Designing a helical minibinder against a YlxR domain protein

An arginine on one of the target's strands, next to a lysine from a helix, gives this site its character: a concentrated patch of positive charge. The target is a YlxR domain-containing protein from Bacillota, possibly just one domain of it, and the binder is a two-helix miniprotein of 65 residues.

Target: MKVRKVPLRKCVGCQESFPKADLLRVVLTPEGHIELDMRGKMNGRGAYLCRQLSCLQTARKRKSLERALKTSIPDDVYEKLEESMPREAGSVAKPDV

Starting binder: SNIEERLYELSDEIIDEIVERVVKAMKERGLEEKVPEIRAILYNALEDILDAIIIELLEEEEELQ

Predicted structure:
């Protein structure tokens, strides 16, 4: 079976490269909002994270999202991103908010 | 691989350069109000285009090996 190449992105939390489709995209929209782009269709500058809360928290501590998106990110936006993170990979995440 | 990761890093640099040049040209023509929308569109389009190019190059390289 032939292994097909897929695009890679680096997680800004752990700094490891993964298939783009396996990562969450965080987008700076044209309106200036920071949002999770669950379907990959939002217009804007994107940065990528593993589907793990720990990677978001590491990125928060190191300001890696701010550097990648070239914008400031207030604490309340981080809190919303953390609430929106899907739970552990391989489980069906149920949005609770 | 190191080459694959470097290609995606180069892709990011190329996209930033293209976006900066387009934005500069827009401002010189008095189109500053449209910059946020066009910038966002450019990032999406260029990411898709360069991903397709990089994948094609990597698959051709693998076939020649």
């Amino acid at each position: 079976m032939k292994v097909r190449k897929v695009p890679l992105r680096k997680c800004v939390g752990c700094q490891e490269s993964f298939p783009k489709a396996d990562l969450l995209r965080v987008v700076l929209t044209p309106e200036g909002h920071i949002e999770l782009d669950m379907r990959g269709k939002m217009n804007g500058r994107g940065a990528y994270l593993c589907r793990q809360l720990s990677c978001l928290q590491t990125a928060r501590k190191r300001k890696s999202l701010e550097r990648a998106l070239k914008t400031s990110i207030p604490d309340d936006v981080y809190e919303k991103l953390e609430e929106s993170m899907p739970r552990e990979a391989g489980s069906v995440a149920k949005p609770d908010v | 691989s190191n080459i694959e990761e470097r290609l995606y890093e180069l892709s990011d640099e190329i996209i930033d350069e293209i976006v900066e040049r387009v934005v500069k040209a827009m401002k010189e023509r008095g189109l500053e109000e449209k910059v946020p929308e066009i910038r966002a569109i450019l990032y999406n389009a260029l990411e898709d285009i360069l991903d397709a190019i990089i994948i094609e190059l990597l698959e051709e390289e693998e076939e020649l090996q």

All structures here are computed, and the effect of each sequence change is inferred from a model rather than measured.

That arginine is target R9 and the lysine is target K20; binder D51 forms salt bridges with both. The binder's second helix runs from target P30 at one end to target K5 and K2 at the other, while its first helix meets target L8, K10, R45 and K70. Replacements are always in the binder, and each candidate is compared with the reference, the best design up to that point.

Carrying P36->Y, D51->S and E63->Y, the binder is predicted to attach far less firmly. The model cannot place it reliably, so the new contacts are unknown. In the reference, P36 rests against target P30, D51 pairs with target R9 and K20, and E63 with target K2. Losing both acids plausibly hurts on such a basic surface.

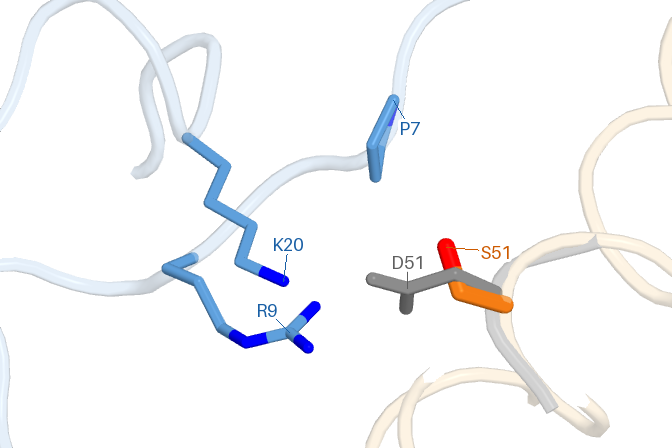
D51->S laid onto the reference pose near target P7, R9 and K20, with the old side chain gray, the new one orange and target residues blue. Only one of the repeated predictions is pictured each time, with dashes for its possible hydrogen bonds; only those that persist from model to model count as bonds in the text.

Predicted affinity for the P36->M, A40->L, D51->T, E59->N candidate drops sharply, again without a dependable pose. Threonine cannot supply the charge of D51, and leucine may crowd the spot where A40 meets target P30 and N43. E59's hydrogen bond to the target K5 backbone is also at risk.

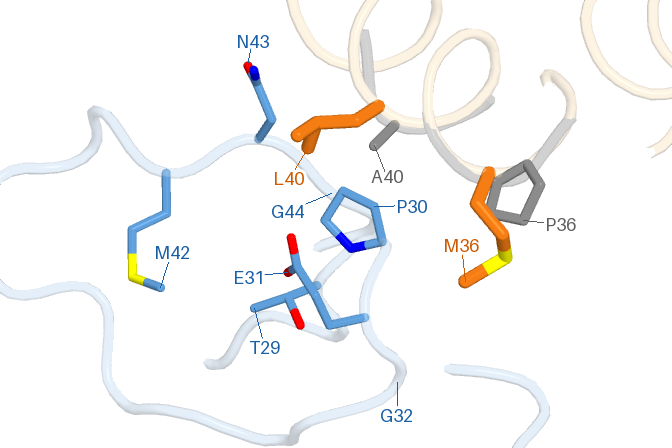
A40->L and P36->M laid onto the reference pose near target P30, N43 and G44.

According to the prediction, Y8->F, D16->E, E28->R and R39->T make the binder better at holding the target, and this becomes the reference. F8 keeps the ring contact with target P7 and L8, and E16 keeps the salt bridges to target R45 and K70. Positions 28 and 39 make no lasting contact. Elsewhere, binder E62 gains a salt bridge to target K5 and Y43 settles against target G44, while D48 loses its bridge to target K20. No single replacement can be credited.

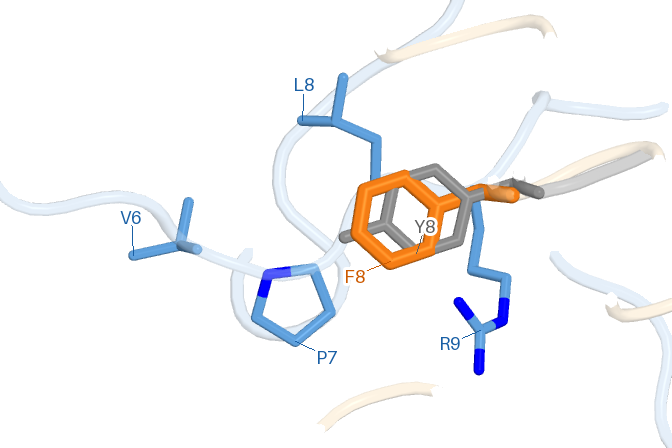
Y8->F beside target V6, P7, L8 and R9.

Introduced together, E4->L, E9->N and D51->N severely compromise the modelled affinity, and no reliable pose emerges. These three acids pair with target K5, K10 and the R9/K20 patch, respectively. Asparagine has nearly the shape of aspartate, which suggests that charge matters at 51, though the other losses could contribute.

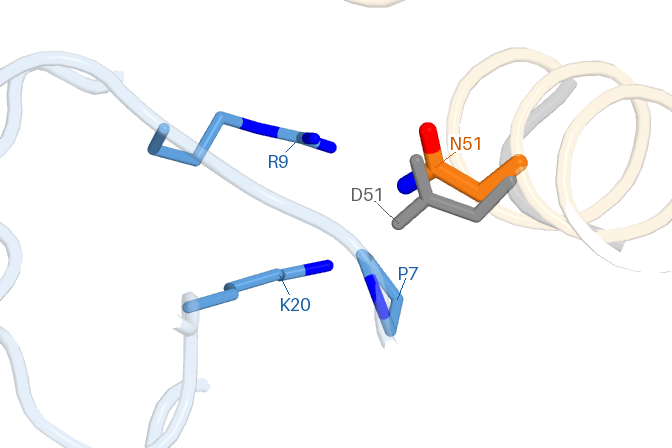
D51->N laid onto the reference pose near target P7, R9 and K20.

With S1->P, F8->Y, D12->N and A40->G, the binder is expected to attach about as firmly, so the reference stays. Position 1 is out of contact, either ring at 8 lies against target P7 and L8, and D12 only grazes target R9 to begin with. G40 trades alanine's contacts with target P30 and N43 for a backbone-to-backbone hydrogen bond with target G44.

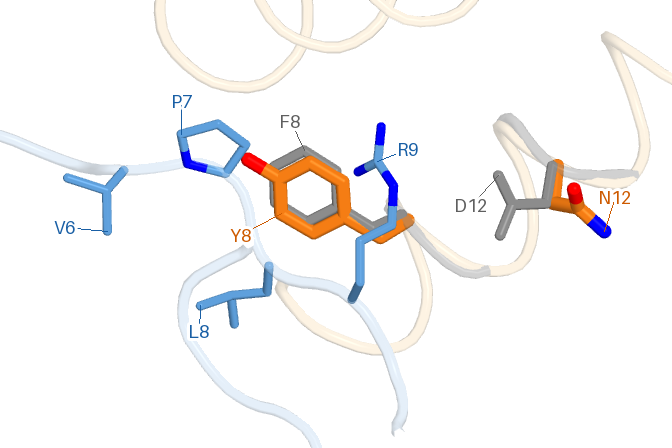
F8->Y and D12->N beside target P7, L8 and R9.

Computed affinity for the E16->Q, D51->R, I55->V, E63->H candidate falls steeply, and its placement is uncertain. Arginine at 51 would face target R9 and K20, probably turning attraction into repulsion. Glutamine also removes the charge facing target R45 and K70, and valine shortens the side chain covering target K5, V6 and P7.

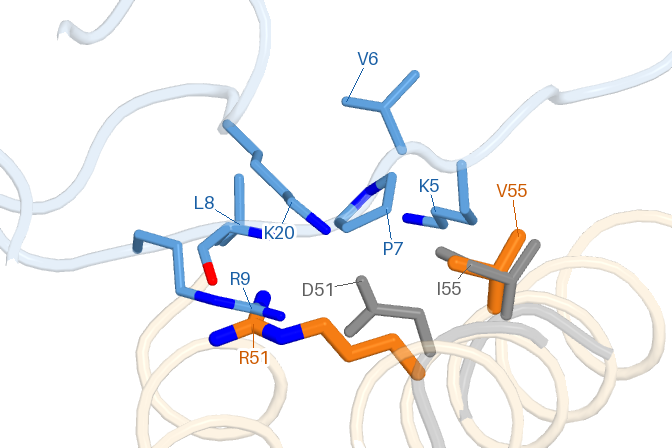
D51->R and I55->V laid onto the reference pose near target V6, P7, R9 and K20.

The model finds that E37->Y, A40->G and E62->D leave the binder no better or worse at holding the target, and none is kept. Position 37 only brushes target P30 either way, and G40 again bonds to the target G44 backbone. D62 preserves the salt bridge to target K5 while giving up glutamate's packing against target V3 and K5.

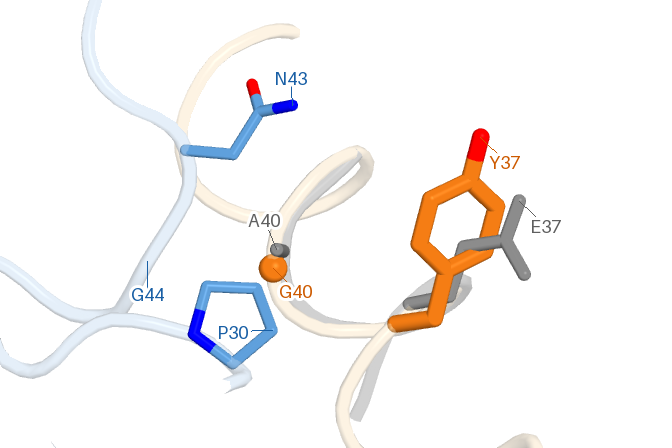
A40->G and E37->Y beside target P30, N43 and G44.

Introducing F8->M, P36->L, I41->H and I55->L gives a predicted affinity that is badly compromised. M8 touches target L8 but no longer P7, and binder E59 loses its hydrogen bond to the target K5 backbone. Yet L36 and L55 keep their predecessors' partners, and H41 moves against target N43. The missing ring may matter, but the contacts hardly explain so large a drop.

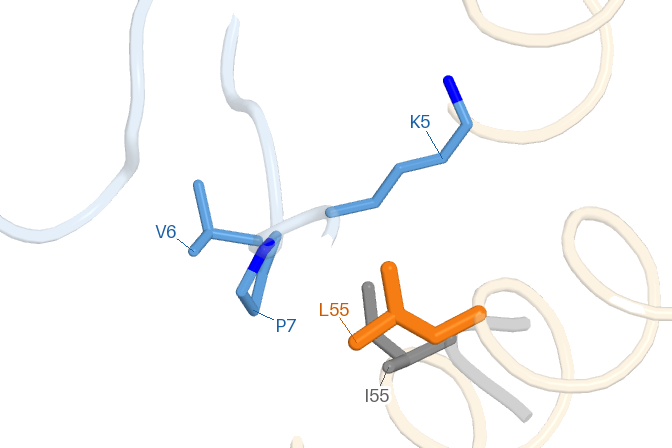
I55->L beside target K5, V6 and P7.

Carrying E5->I, Y43->S and E63->W, the binder is modelled as attaching less firmly. I5 still meets target S17, and W63 loses only a faint contact with target K2. The likelier cause is position 43: tyrosine lies against target G44 and R45 and hydrogen-bonds to the latter, whereas serine scarcely reaches G44.

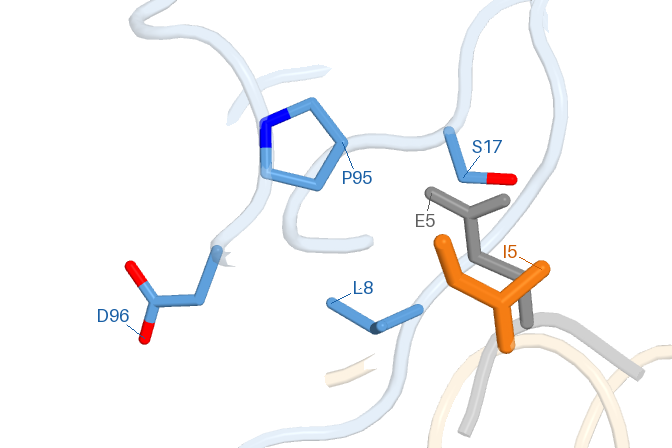
E5->I near target L8 and S17.

Predicted affinity for the E9->G, D48->N, E59->M, E63->D candidate goes down. G9 loses the salt bridge to target K10, and M59 cannot hydrogen-bond to the target K5 backbone as glutamate does. Position 48 stays marginal, and binder P36 and N44 lose contacts too. D63 gains a salt bridge to target K2, apparently too little to compensate.

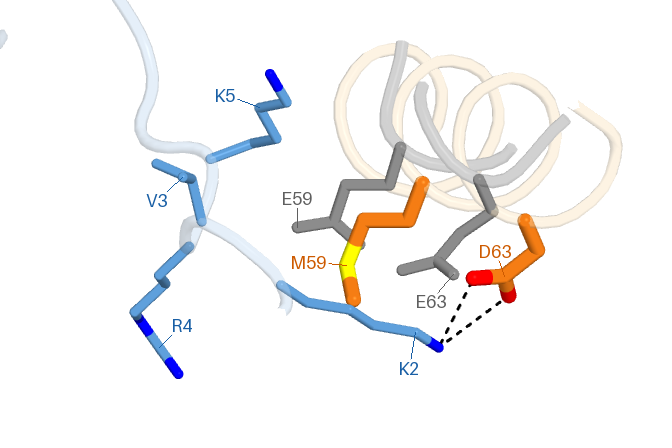
E59->M and E63->D beside target K2, V3, R4 and K5.

By the prediction, E4->D, V23->A and A40->G make the binder better at holding the target, and all three pass into the new reference. D4 keeps the salt bridge to target K5, position 23 is out of contact, and G40 forms its backbone bond with target G44. Having no side chain probably lets the helix approach that loop closely. Still, G40 also appears in two unchanged candidates, so the gain belongs to the combination.

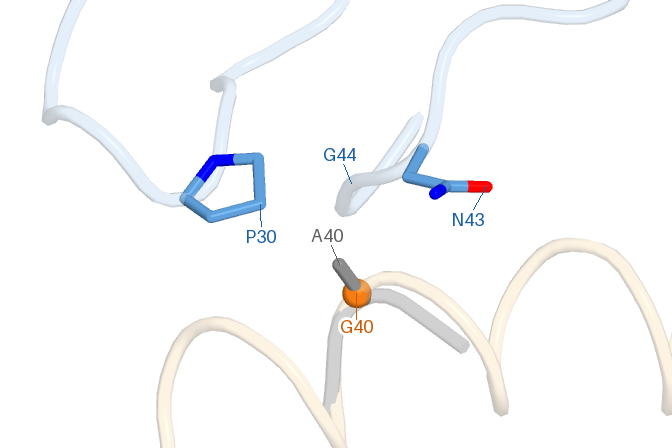
A40->G beside target P30, N43 and G44.

Introduced into the binder, A25->E, K27->R, E32->N and E63->K roughly conserve the computed affinity, so the reference stands. The first three make no steady contact before or after. K63 lets go of target K2, and tolerance of this charge reversal suggests that the helix tip contributes little.

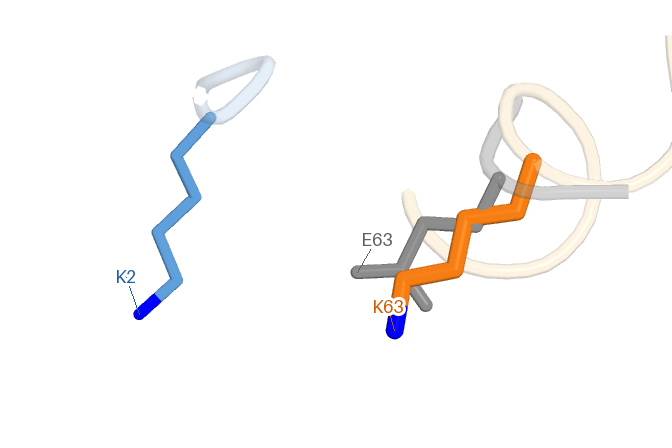
E63->K near target K2.

With N2->S, E16->D, E17->I and E63->K, the binder is predicted to attach about equally firmly, and nothing is carried forward. Positions 2 and 17 do not engage the target, and K63 only skims target K2. The shorter D16 keeps target R45 but loses K70, so that second bridge looks dispensable.

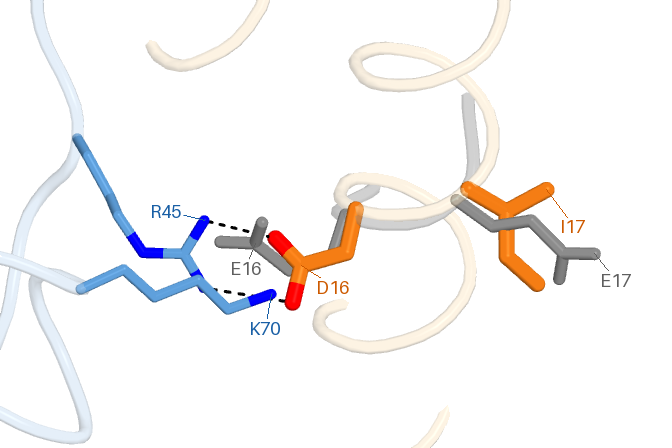
E16->D and E17->I near target R45 and K70.

Expected affinity for the D4->N, G40->Y, N44->E, L58->Q candidate plunges, with no trustworthy pose. Tyrosine probably cannot fit where G40 meets the target G44 backbone. The other replacements disturb N44's hydrogen bond to the target K41 backbone and both the charged and nonpolar contacts around target K5, so the blame may be shared.

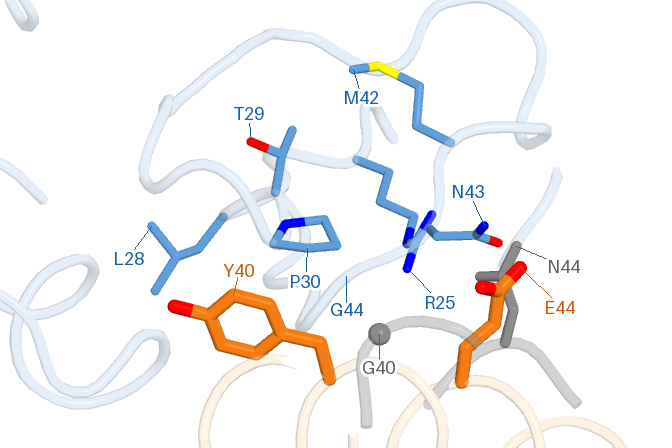
G40->Y and N44->E laid onto the reference pose near target R25, P30, N43 and G44.

According to the model, L7->M, E17->I and E62->D make the binder no better or worse at holding the target, leaving the reference in place. Positions 7 and 17 have no steady target partner. D62 again keeps the salt bridge to target K5, suggesting that charge counts more than length here.

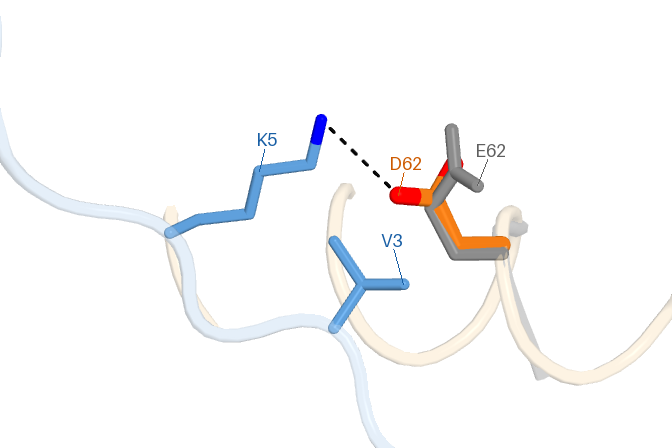
E62->D beside target V3 and K5.

Introducing E32->N, E37->Y and D48->N leaves predicted affinity about where it is, and the reference is retained. Position 32 is out of contact, while 37 and 48 only graze target P30 and K20, respectively. Binder E47 also loses its bridge to target K20. Evidently some acids can be spared, even on this basic surface.

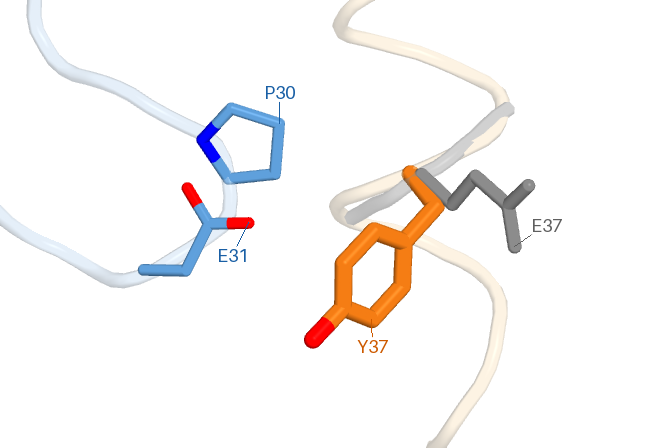
E37->Y near target P30 and E31.

Carrying F8->Y, I41->L, L58->W and E62->A, the binder is expected to attach less firmly. Y8 keeps the same partners, and L41 leans against target N43. The losses gather at target K5: W58 still touches it, but A62 drops the salt bridge and binder E59 loses its hold, perhaps displaced by the bulky tryptophan.

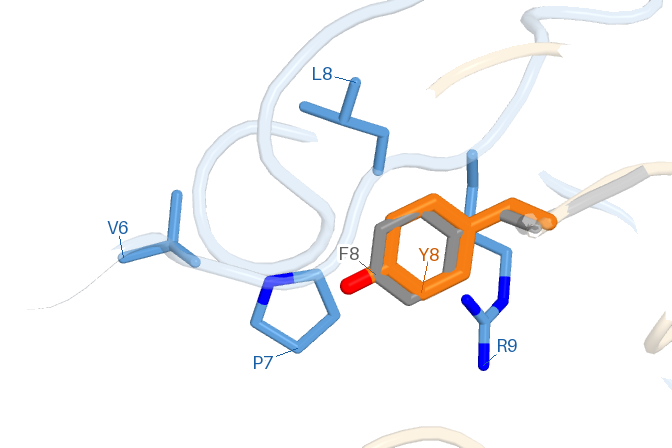
F8->Y beside target V6, P7, L8 and R9.

Modelled affinity for the F8->L, G40->T, E47->D candidate falls a long way, and the pose becomes unreliable. In the reference, E47 bridges target R9 and K20 and hydrogen-bonds to target Y48, which aspartate may be too short to do. Leucine removes the ring beside target P7, and branched threonine may obstruct the approach to target G44. Any of these could be responsible.

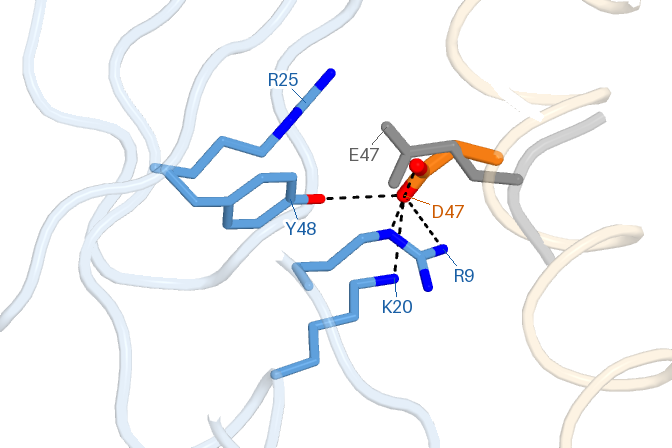
E47->D laid onto the reference pose near target R9, K20, R25 and Y48.

The best design overall therefore carries E4->D, Y8->F, D16->E, V23->A, E28->R, R39->T and A40->G. It is predicted to bind far better than the starting binder, with a confidently modelled interface.

Final binder: SNIDERLFELSDEIIEEIVERVAKAMKRRGLEEKVPEITGILYNALEDILDAIIIELLEEEEELQ

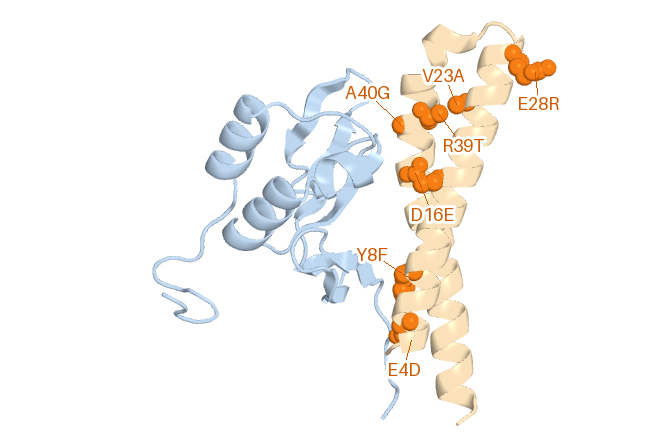
The final complex, with the target pale blue, the binder pale orange and side chains that differ from the start as orange spheres.

For this target, the predictions favor well-placed acids around a few close-fitting nonpolar contacts, though no replacement is tested alone. Binder D51 and E47 face target R9 and K20, and every candidate that changes either fares far worse. The model also favors binder E9 against target K10, either acid at 16 against target R45, and acids at 4, 59 and 62 around target K5.

Among the binder's uncharged positions, the predictions favor phenylalanine or tyrosine at 8 and isoleucine at 55 around target P7, leucine at 58 along target K5, proline at 36 against target P30, and tyrosine at 43 against target R45. Position 40 suits glycine or alanine, with N44 nearby bonding to the target's loop backbone. Binder positions 17, 32, 37, 48 and 63 look more forgiving. What the predictions argue against is neutralizing or reversing the central acids, removing the rings at 8 and 43, and putting anything larger than alanine at 40.